Researcher: The target is a muconolactone isomerase domain-containing protein from Actinomycetes, and the binder is a 70-residue minibinder.

The target sequence, possibly one domain of the protein: MPTFMVIATFDPETDLPQMKSVIAEEVAQVKVLQGEGRLTSLHISSARGTVFLGILAEDAAEAQATVQTLPMAKWWAIDVYPTDQPPA

The starting binder: MEKDIEDLLKILKGLIKNGDHTVALLVYGLFRVVAEHLIGDDSVSKEDKAALRRVLAEMKRLVKEHIGNQ

A model of the two together, with the target as the first chain:
Amino acid sequence: MPTFMVIATFDPETDLPQMKSVIAEEVAQVKVLQGEGRLTSLHISSARGTVFLGILAEDAAEAQATVQTLPMAKWWAIDVYPTDQPPA
Amino acid sequence: MEKDIEDLLKILKGLIKNGDHTVALLVYGLFRVVAEHLIGDDSVSKEDKAALRRVLAEMKRLVKEHIGNQ
């Protein structure tokens, strides 16, 4: 199953009260995706307002849909990159 | 604005205490982007900007201390 690199940037106009209301769901969903092995890595460049997510998925559409299950993703601009994996 | 900002700081502290470091970093990163935007907005009151700066500095300190320099 291929790995996609999903690059997400934070919206500076995010509604803070609404974001506050979804944090518990975000914690739960991150744990689900990590436990299923679908979220393989997460790196945050706070200086650049950017999140890098490693996603295991069948194709790019599935990778995007996987990230969009995270409640905070409604405030992200998402770009999906297929990656070439060296042989295991 | 100040109440929501203070609430987010409390939430971040709770996430760190519970070991939910991934979401703590997401909250910090999002807050930093929003706070820097609002601090640069001339329509935002001086009082709200001061609250944003104070909380942003405290969040940065907590992340560095408990999760590591990002």
């Amino acid at each position: 199953m291929p790995t996609f690199m999903v690059i997400a940037t934070f919206d500076p106009e995010t509604d803070l009260p609404q974001m506050k209301s979804v944090i518990a769901e975000e914690v739960a969903q991150v744990k689900v995706l990590q436990g299923e092995g679908r979220l393989t890595s997460l790196h945050i460049s706070s200086a650049r307002g950017t999140v890098f997510l490693g996603i295991l998925a069948e194709d790019a559409a599935e990778a995007q849909a996987t990230v969009q299950t995270l409640p905070m993703a409604k405030w992200w601009a998402i770009d999906v990159y297929p990656t070439d994996q060296p042989p295991a | 604005m100040e109440k929501d900002i203070e609430d987010l700081l409390k939430i971040l502290k709770g996430l760190i205490k519970n070991g939910d470091h991934t979401v703590a970093l997401l909250v910090y990163g999002l807050f930093r982007v929003v706070a820097e935007h609002l601090i640069g907005d001339d329509s935002v009151s001086k009082e709200d900007k001061a609250a944003l700066r104070r909380v942003l500095a405290e969040m940065k300190r907590l992340v560095k201390e408990h999760i590591g320099n990002q």

Where does it sit?

Modeller: Its first two helices cover a largely hydrophobic site that includes target Phe10, Leu16, Met19, Ile23 and Ile44, along with the charged Lys20 and Lys31. All structures and effects on binding here are computed estimates, not measurements. Each trial is compared with the parent sequence, the best design so far.

Researcher: What does D7F/V34L do? Binder Asp7 in helix 1 forms a salt bridge with target Lys20, and Val34 in helix 2 rests against target Pro12, Thr14 and Leu16.

Modeller: Predicted affinity falls sharply, and no reliable bound arrangement emerges. Losing the charge pair or crowding the target surface could be responsible, but the mutations aren't separated.

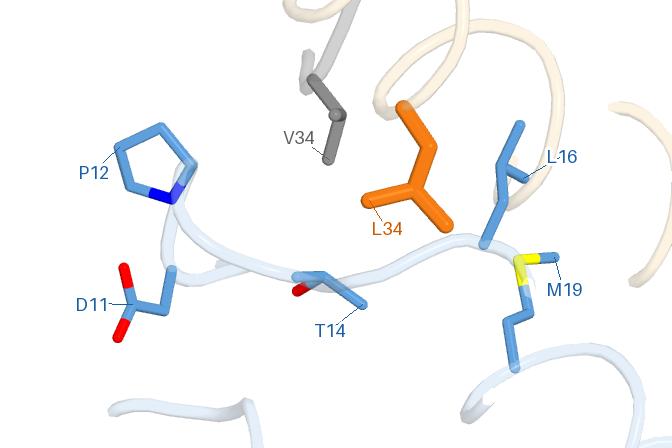
V34L near target Pro12, Thr14 and Leu16, with the old side chain gray, the new one orange and target residues blue. Dashes in these pictures mark polar contacts in a single prediction; a bond that most other predictions lack is treated as absent in the text.

Researcher: And D20W/V33I? Asp20, in a binder loop, touches target Val27 and pairs with Lys31, while binder Val33 meets target Phe10 and Pro12.

Modeller: This is a poorer predicted binder. The tryptophan lies against both old partners without a salt bridge, and the isoleucine trades target Phe10 for Gly49. Either loss may matter.

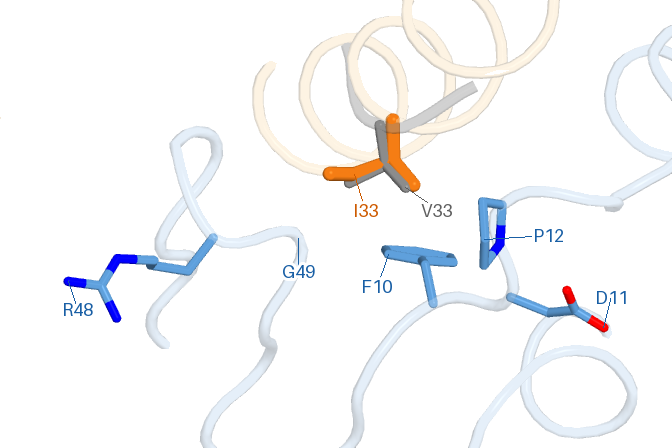
V33I beside target Phe10, Pro12 and Gly49.

Researcher: What about I11W/V23H? Binder Ile11 contacts target Lys20 and Ile23, and binder Val23 contacts target Glu26, Val27 and Val30.

Modeller: The pair is computed to be unfavorable. The tryptophan reaches target Ile23, Ala24 and Val27, and the histidine meets Val27 and Lys31. The binder shifts, losing contacts with target Leu16 and Pro17, perhaps to accommodate the larger rings.

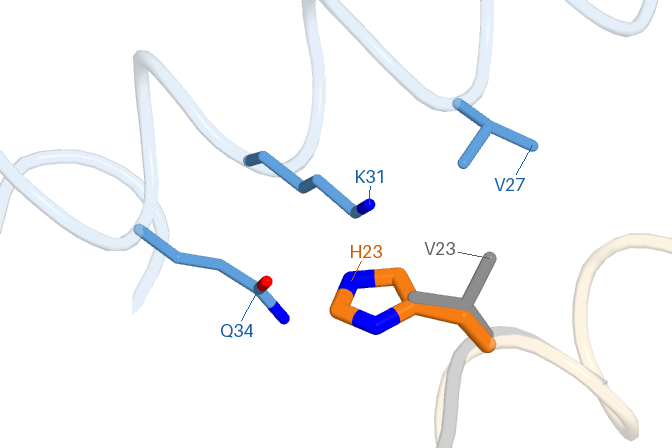
V23H near target Val27, Lys31 and Gln34, with the old binder overlaid on the new pose.

Researcher: Binder Leu25, in helix 2, leans on target Ile44. How does L25T fare?

Modeller: It is predicted to be tolerated, without gain. Although a few neighboring contacts drop away, threonine still reaches Ile44, which may be enough here.

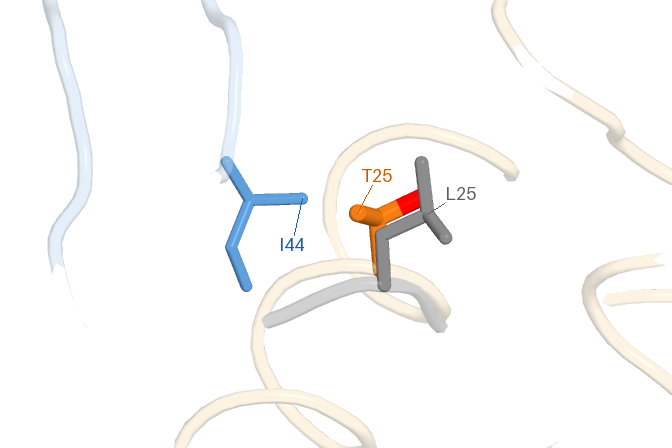
L25T beside target Ile44.

Researcher: And L8K/R32E? Binder Leu8 sits against target Leu16, Met19 and Lys20. Binder Arg32 hydrogen-bonds to target Ser46 and touches Ala47.

Modeller: That is predicted to be severely damaging, and the binder can't be placed with confidence. Lysine would bring charge into a hydrophobic patch beside a like charge, and glutamate might lose arginine's contacts. Either could contribute.

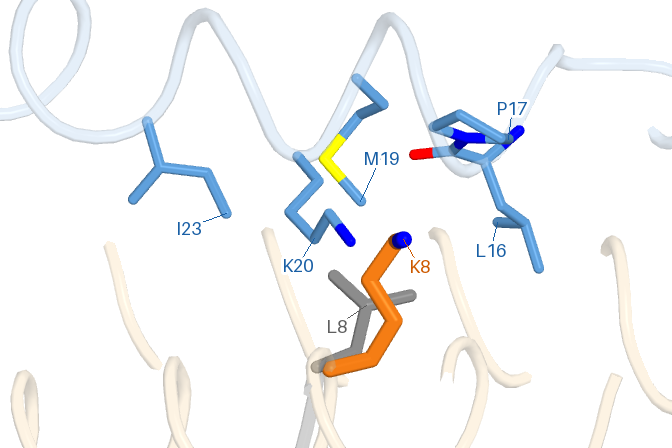
L8K near target Leu16, Met19 and Lys20, with the variant overlaid on the earlier pose.

Researcher: What happens with L52A? Binder Leu52, in helix 3, has no lasting contact with the target.

Modeller: Predicted affinity rises, and this becomes the parent sequence. Alanine makes no steady contact either, and some are lost elsewhere, including binder Phe31 against target Leu16. The contacts don't explain the gain, though the binder's helices might settle together differently.

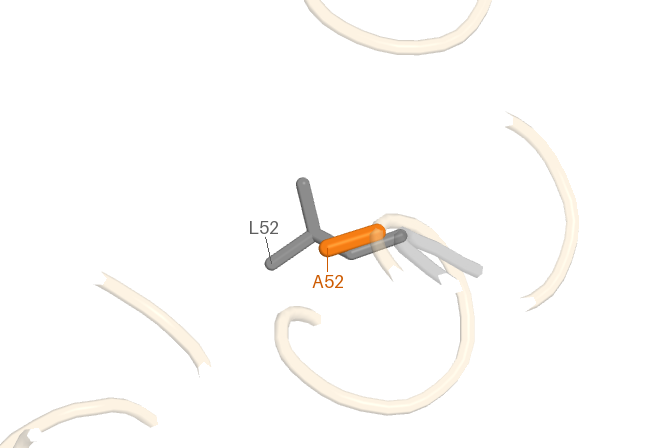
L52A, with no target residue close enough to draw.

Researcher: How about D20E, where the aspartate touches target Val27 and pairs with Lys31?

Modeller: Predicted affinity is essentially unchanged, so the parent stays. Glutamate keeps both interactions, suggesting that either acid can reach the lysine.

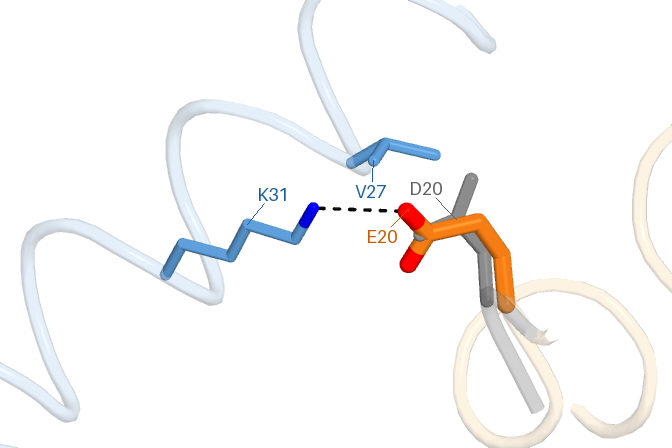
D20E beside target Val27 and Lys31.

Researcher: The binder's own Val27, in helix 2, only grazes target Ile23. What does V27F do?

Modeller: It is predicted to be damaging. Phenylalanine contacts target Met19 and Ile23, while binder Asp4 loses target Pro17. A rigid ring may fit awkwardly here despite touching more of the target.

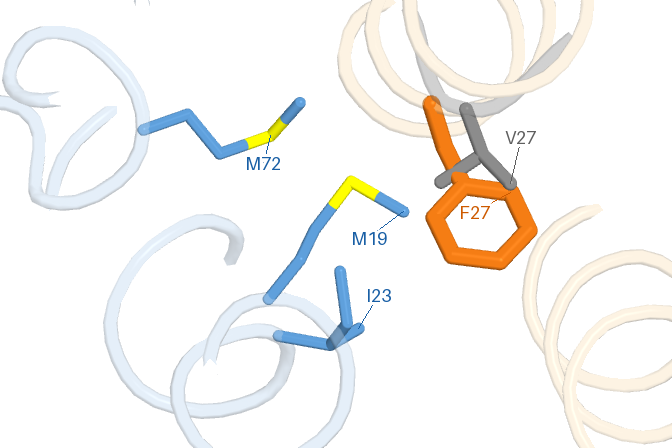
V27F near target Met19, Ile23 and Met72.

Researcher: And D20E/L30Q? Binder Asp20 pairs with target Lys31, and Leu30 in helix 2 nestles among target Phe10, Thr14, Met19 and Met72.

Modeller: The combination is predicted to be advantageous, and both mutations join L52A in the parent sequence. Glutamate keeps the salt bridge. Glutamine keeps leucine's neighbors and adds hydrogen bonds to target Thr14, Trp76 and the backbone of Trp75. Since D20E alone is neutral, L30Q probably supplies the gain, its amide satisfying polar groups within an otherwise greasy pocket.

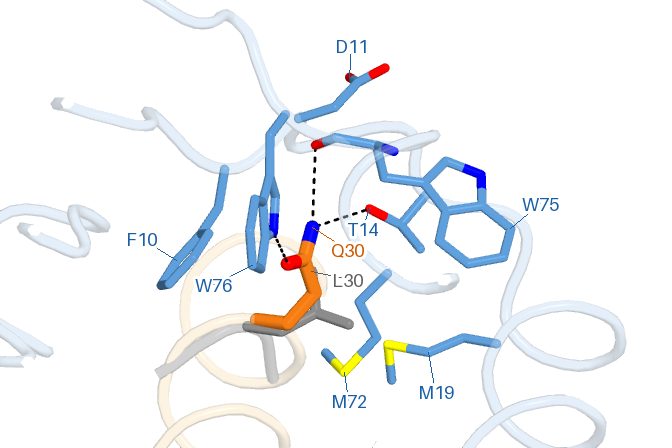
L30Q among target Phe10, Thr14, Met19, Met72, Trp75 and Trp76.

Researcher: What of E20D/Y28I? Binder Glu20 pairs with target Lys31, and binder Tyr28 touches target Ser46.

Modeller: Computed affinity holds about level, and neither mutation is kept. Aspartate retains the salt bridge, while isoleucine has no stable contact, so the tyrosine's contact seems dispensable.

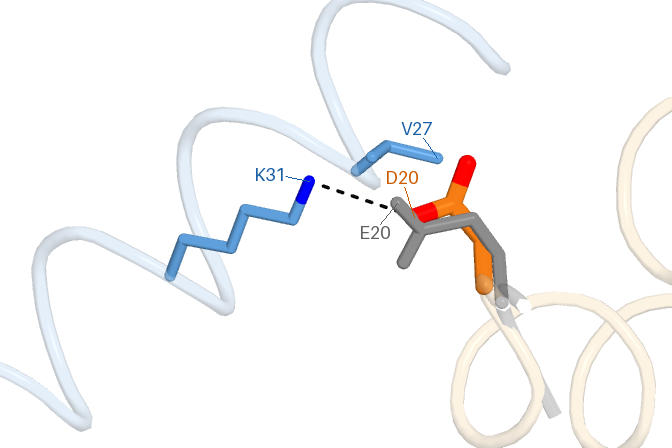
E20D beside target Val27 and Lys31.

Researcher: Binder Ile5, in helix 1, just brushes target Leu16. What about I5M?

Modeller: It is computed to be neutral. Methionine is equally marginal against Leu16, probably because this position lies at the interface's edge.

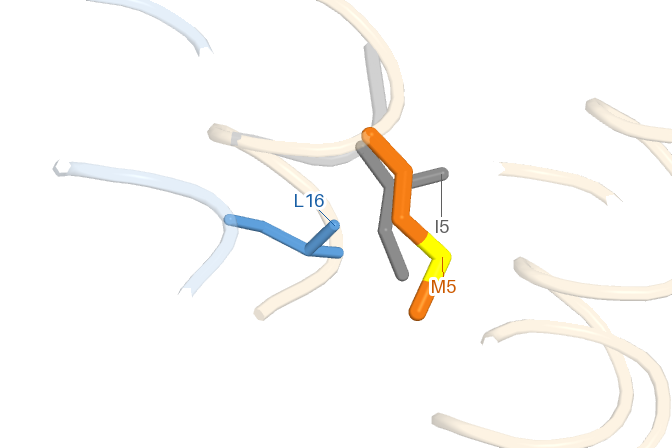
I5M near target Leu16.

Researcher: And V34I, where the valine meets target Pro12, Thr14 and Leu16?

Modeller: It is predicted to be tolerated, with no advantage. Isoleucine keeps Thr14 and Leu16 but loses Pro12, and binder Gln30 loses its hydrogen bond to the target's Trp75 backbone. That particular bond may therefore be nonessential.

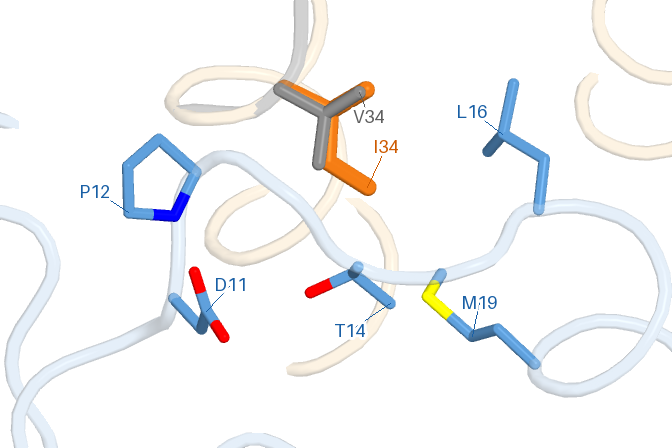
V34I near target Pro12, Thr14 and Leu16.

Researcher: What does L25F do to the leucine's contact with target Ile44?

Modeller: Predicted affinity hardly moves. Phenylalanine touches Ile44 just as leucine and threonine do, so this position appears permissive about size.

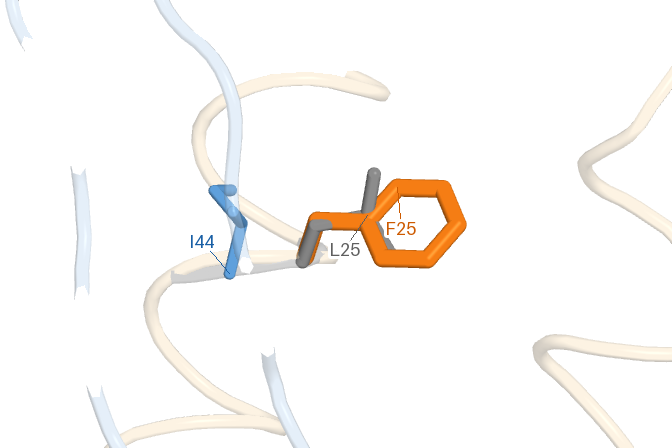
L25F beside target Ile44.

Researcher: And E47D? Binder Glu47, in helix 3, has no regular target partner.

Modeller: It is neither a better nor a poorer predicted binder. Aspartate preserves the charge and also stays off the target, which probably explains the result.

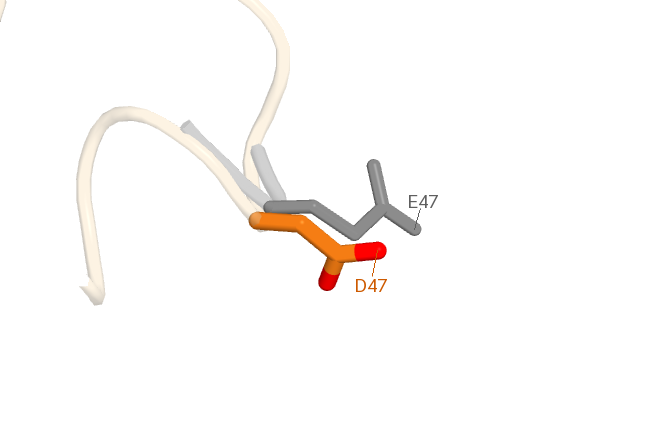
E47D, with no target residue within drawing range.

Researcher: How does L15Y/R32Q fare? Binder Leu15 contacts target Ile23, and binder Arg32 now rests on target Ser46 and Ala47.

Modeller: Predicted affinity falls. Tyrosine spans target Ile23 and Val27, and glutamine replaces arginine's packing with a hydrogen bond to the Ser46 backbone. Meanwhile binder Leu8 loses target Met19, and binder Glu20 loses target Val27. Disturbed packing may outweigh the additions, but neither mutation can be singled out.

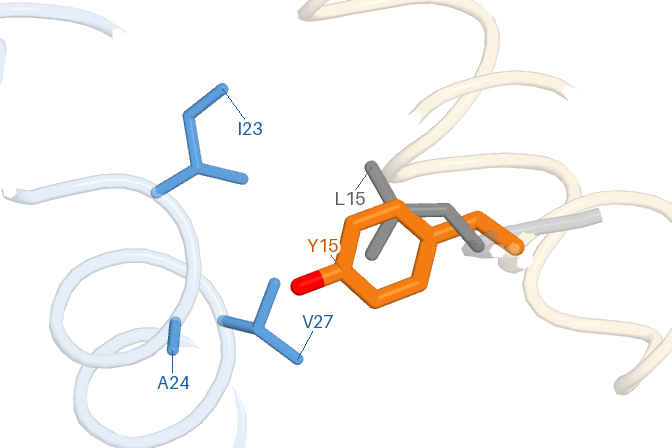
L15Y near target Ile23, Ala24 and Val27.

Researcher: Binder Val27 now sits against target Ile23. What about V27M?

Modeller: This is predicted to be tolerated, but doesn't displace the parent. Methionine keeps the Ile23 contact, and its flexible chain may adapt where phenylalanine's ring cannot.

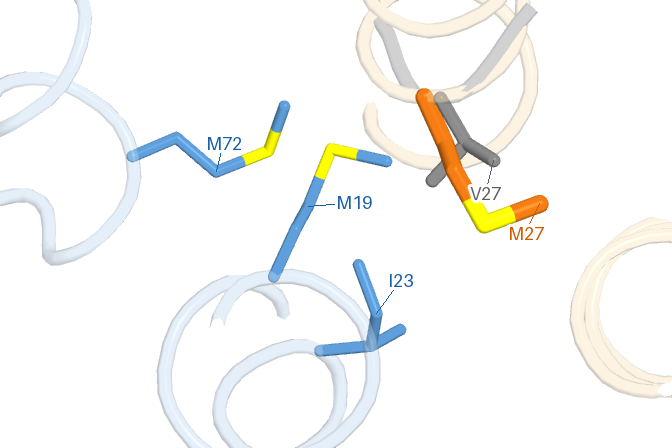
V27M near target Met19, Ile23 and Met72.

Researcher: And E58K? Binder Glu58, in helix 3, makes no persistent target contact.

Modeller: The charge reversal is computed to be neutral, presumably because lysine also stays clear of the target. Contacts appear elsewhere, including a hydrogen bond from binder Arg32 to target Ser46, without evident benefit.

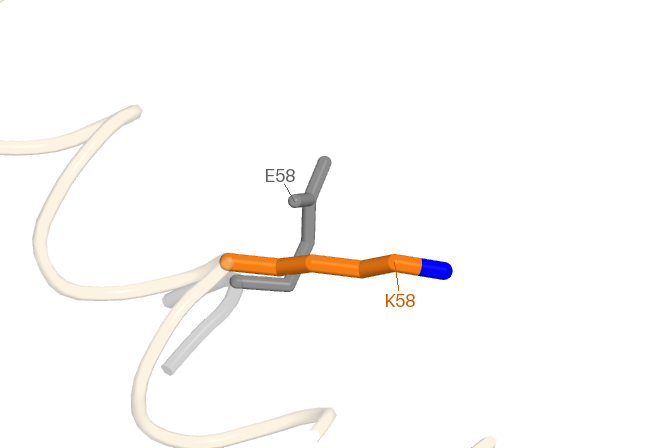
E58K, with no target residue near enough to show.

Researcher: Which design is best overall?

Modeller: The one carrying D20E/L30Q/L52A. It is a far better predicted binder than the start, and its interface is modelled with confidence.

Its sequence: MEKDIEDLLKILKGLIKNGEHTVALLVYGQFRVVAEHLIGDDSVSKEDKAAARRVLAEMKRLVKEHIGNQ

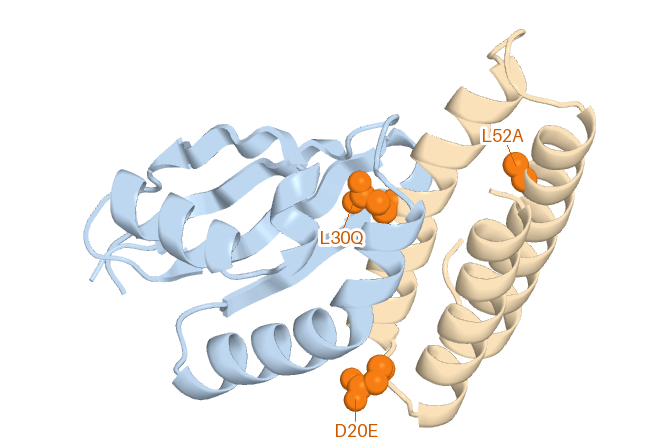
The final complex, with the target pale blue, the binder pale orange and the D20E/L30Q/L52A side chains as orange spheres.

Researcher: What does this target want from a binder?

Modeller: The predictions favor a hydrophobic face with a well-placed polar group. Binder Leu8, Ile11 and Leu15 cover the target helix bearing Leu16, Met19 and Ile23, and binder Val23, Leu26, Val33 and Val34 extend that face. Within it, glutamine is favored at binder position 30, where it both packs and hydrogen-bonds to target Thr14 and Trp76. Acids meet the target's lysines: binder Asp4 and Asp7 pair with Lys20, and either aspartate or glutamate at binder position 20 pairs with Lys31. Away from the interface, alanine is favored over leucine at position 52, for unclear reasons.

Binder positions 5, 25, 28, 47 and 58 accept the substitutions tried. The predictions disfavor phenylalanine at binder position 27. On the weaker evidence of paired mutations, they also caution against aromatic rings at 7, 11, 15, 20 and 23, a charge at 8, and replacing Arg32.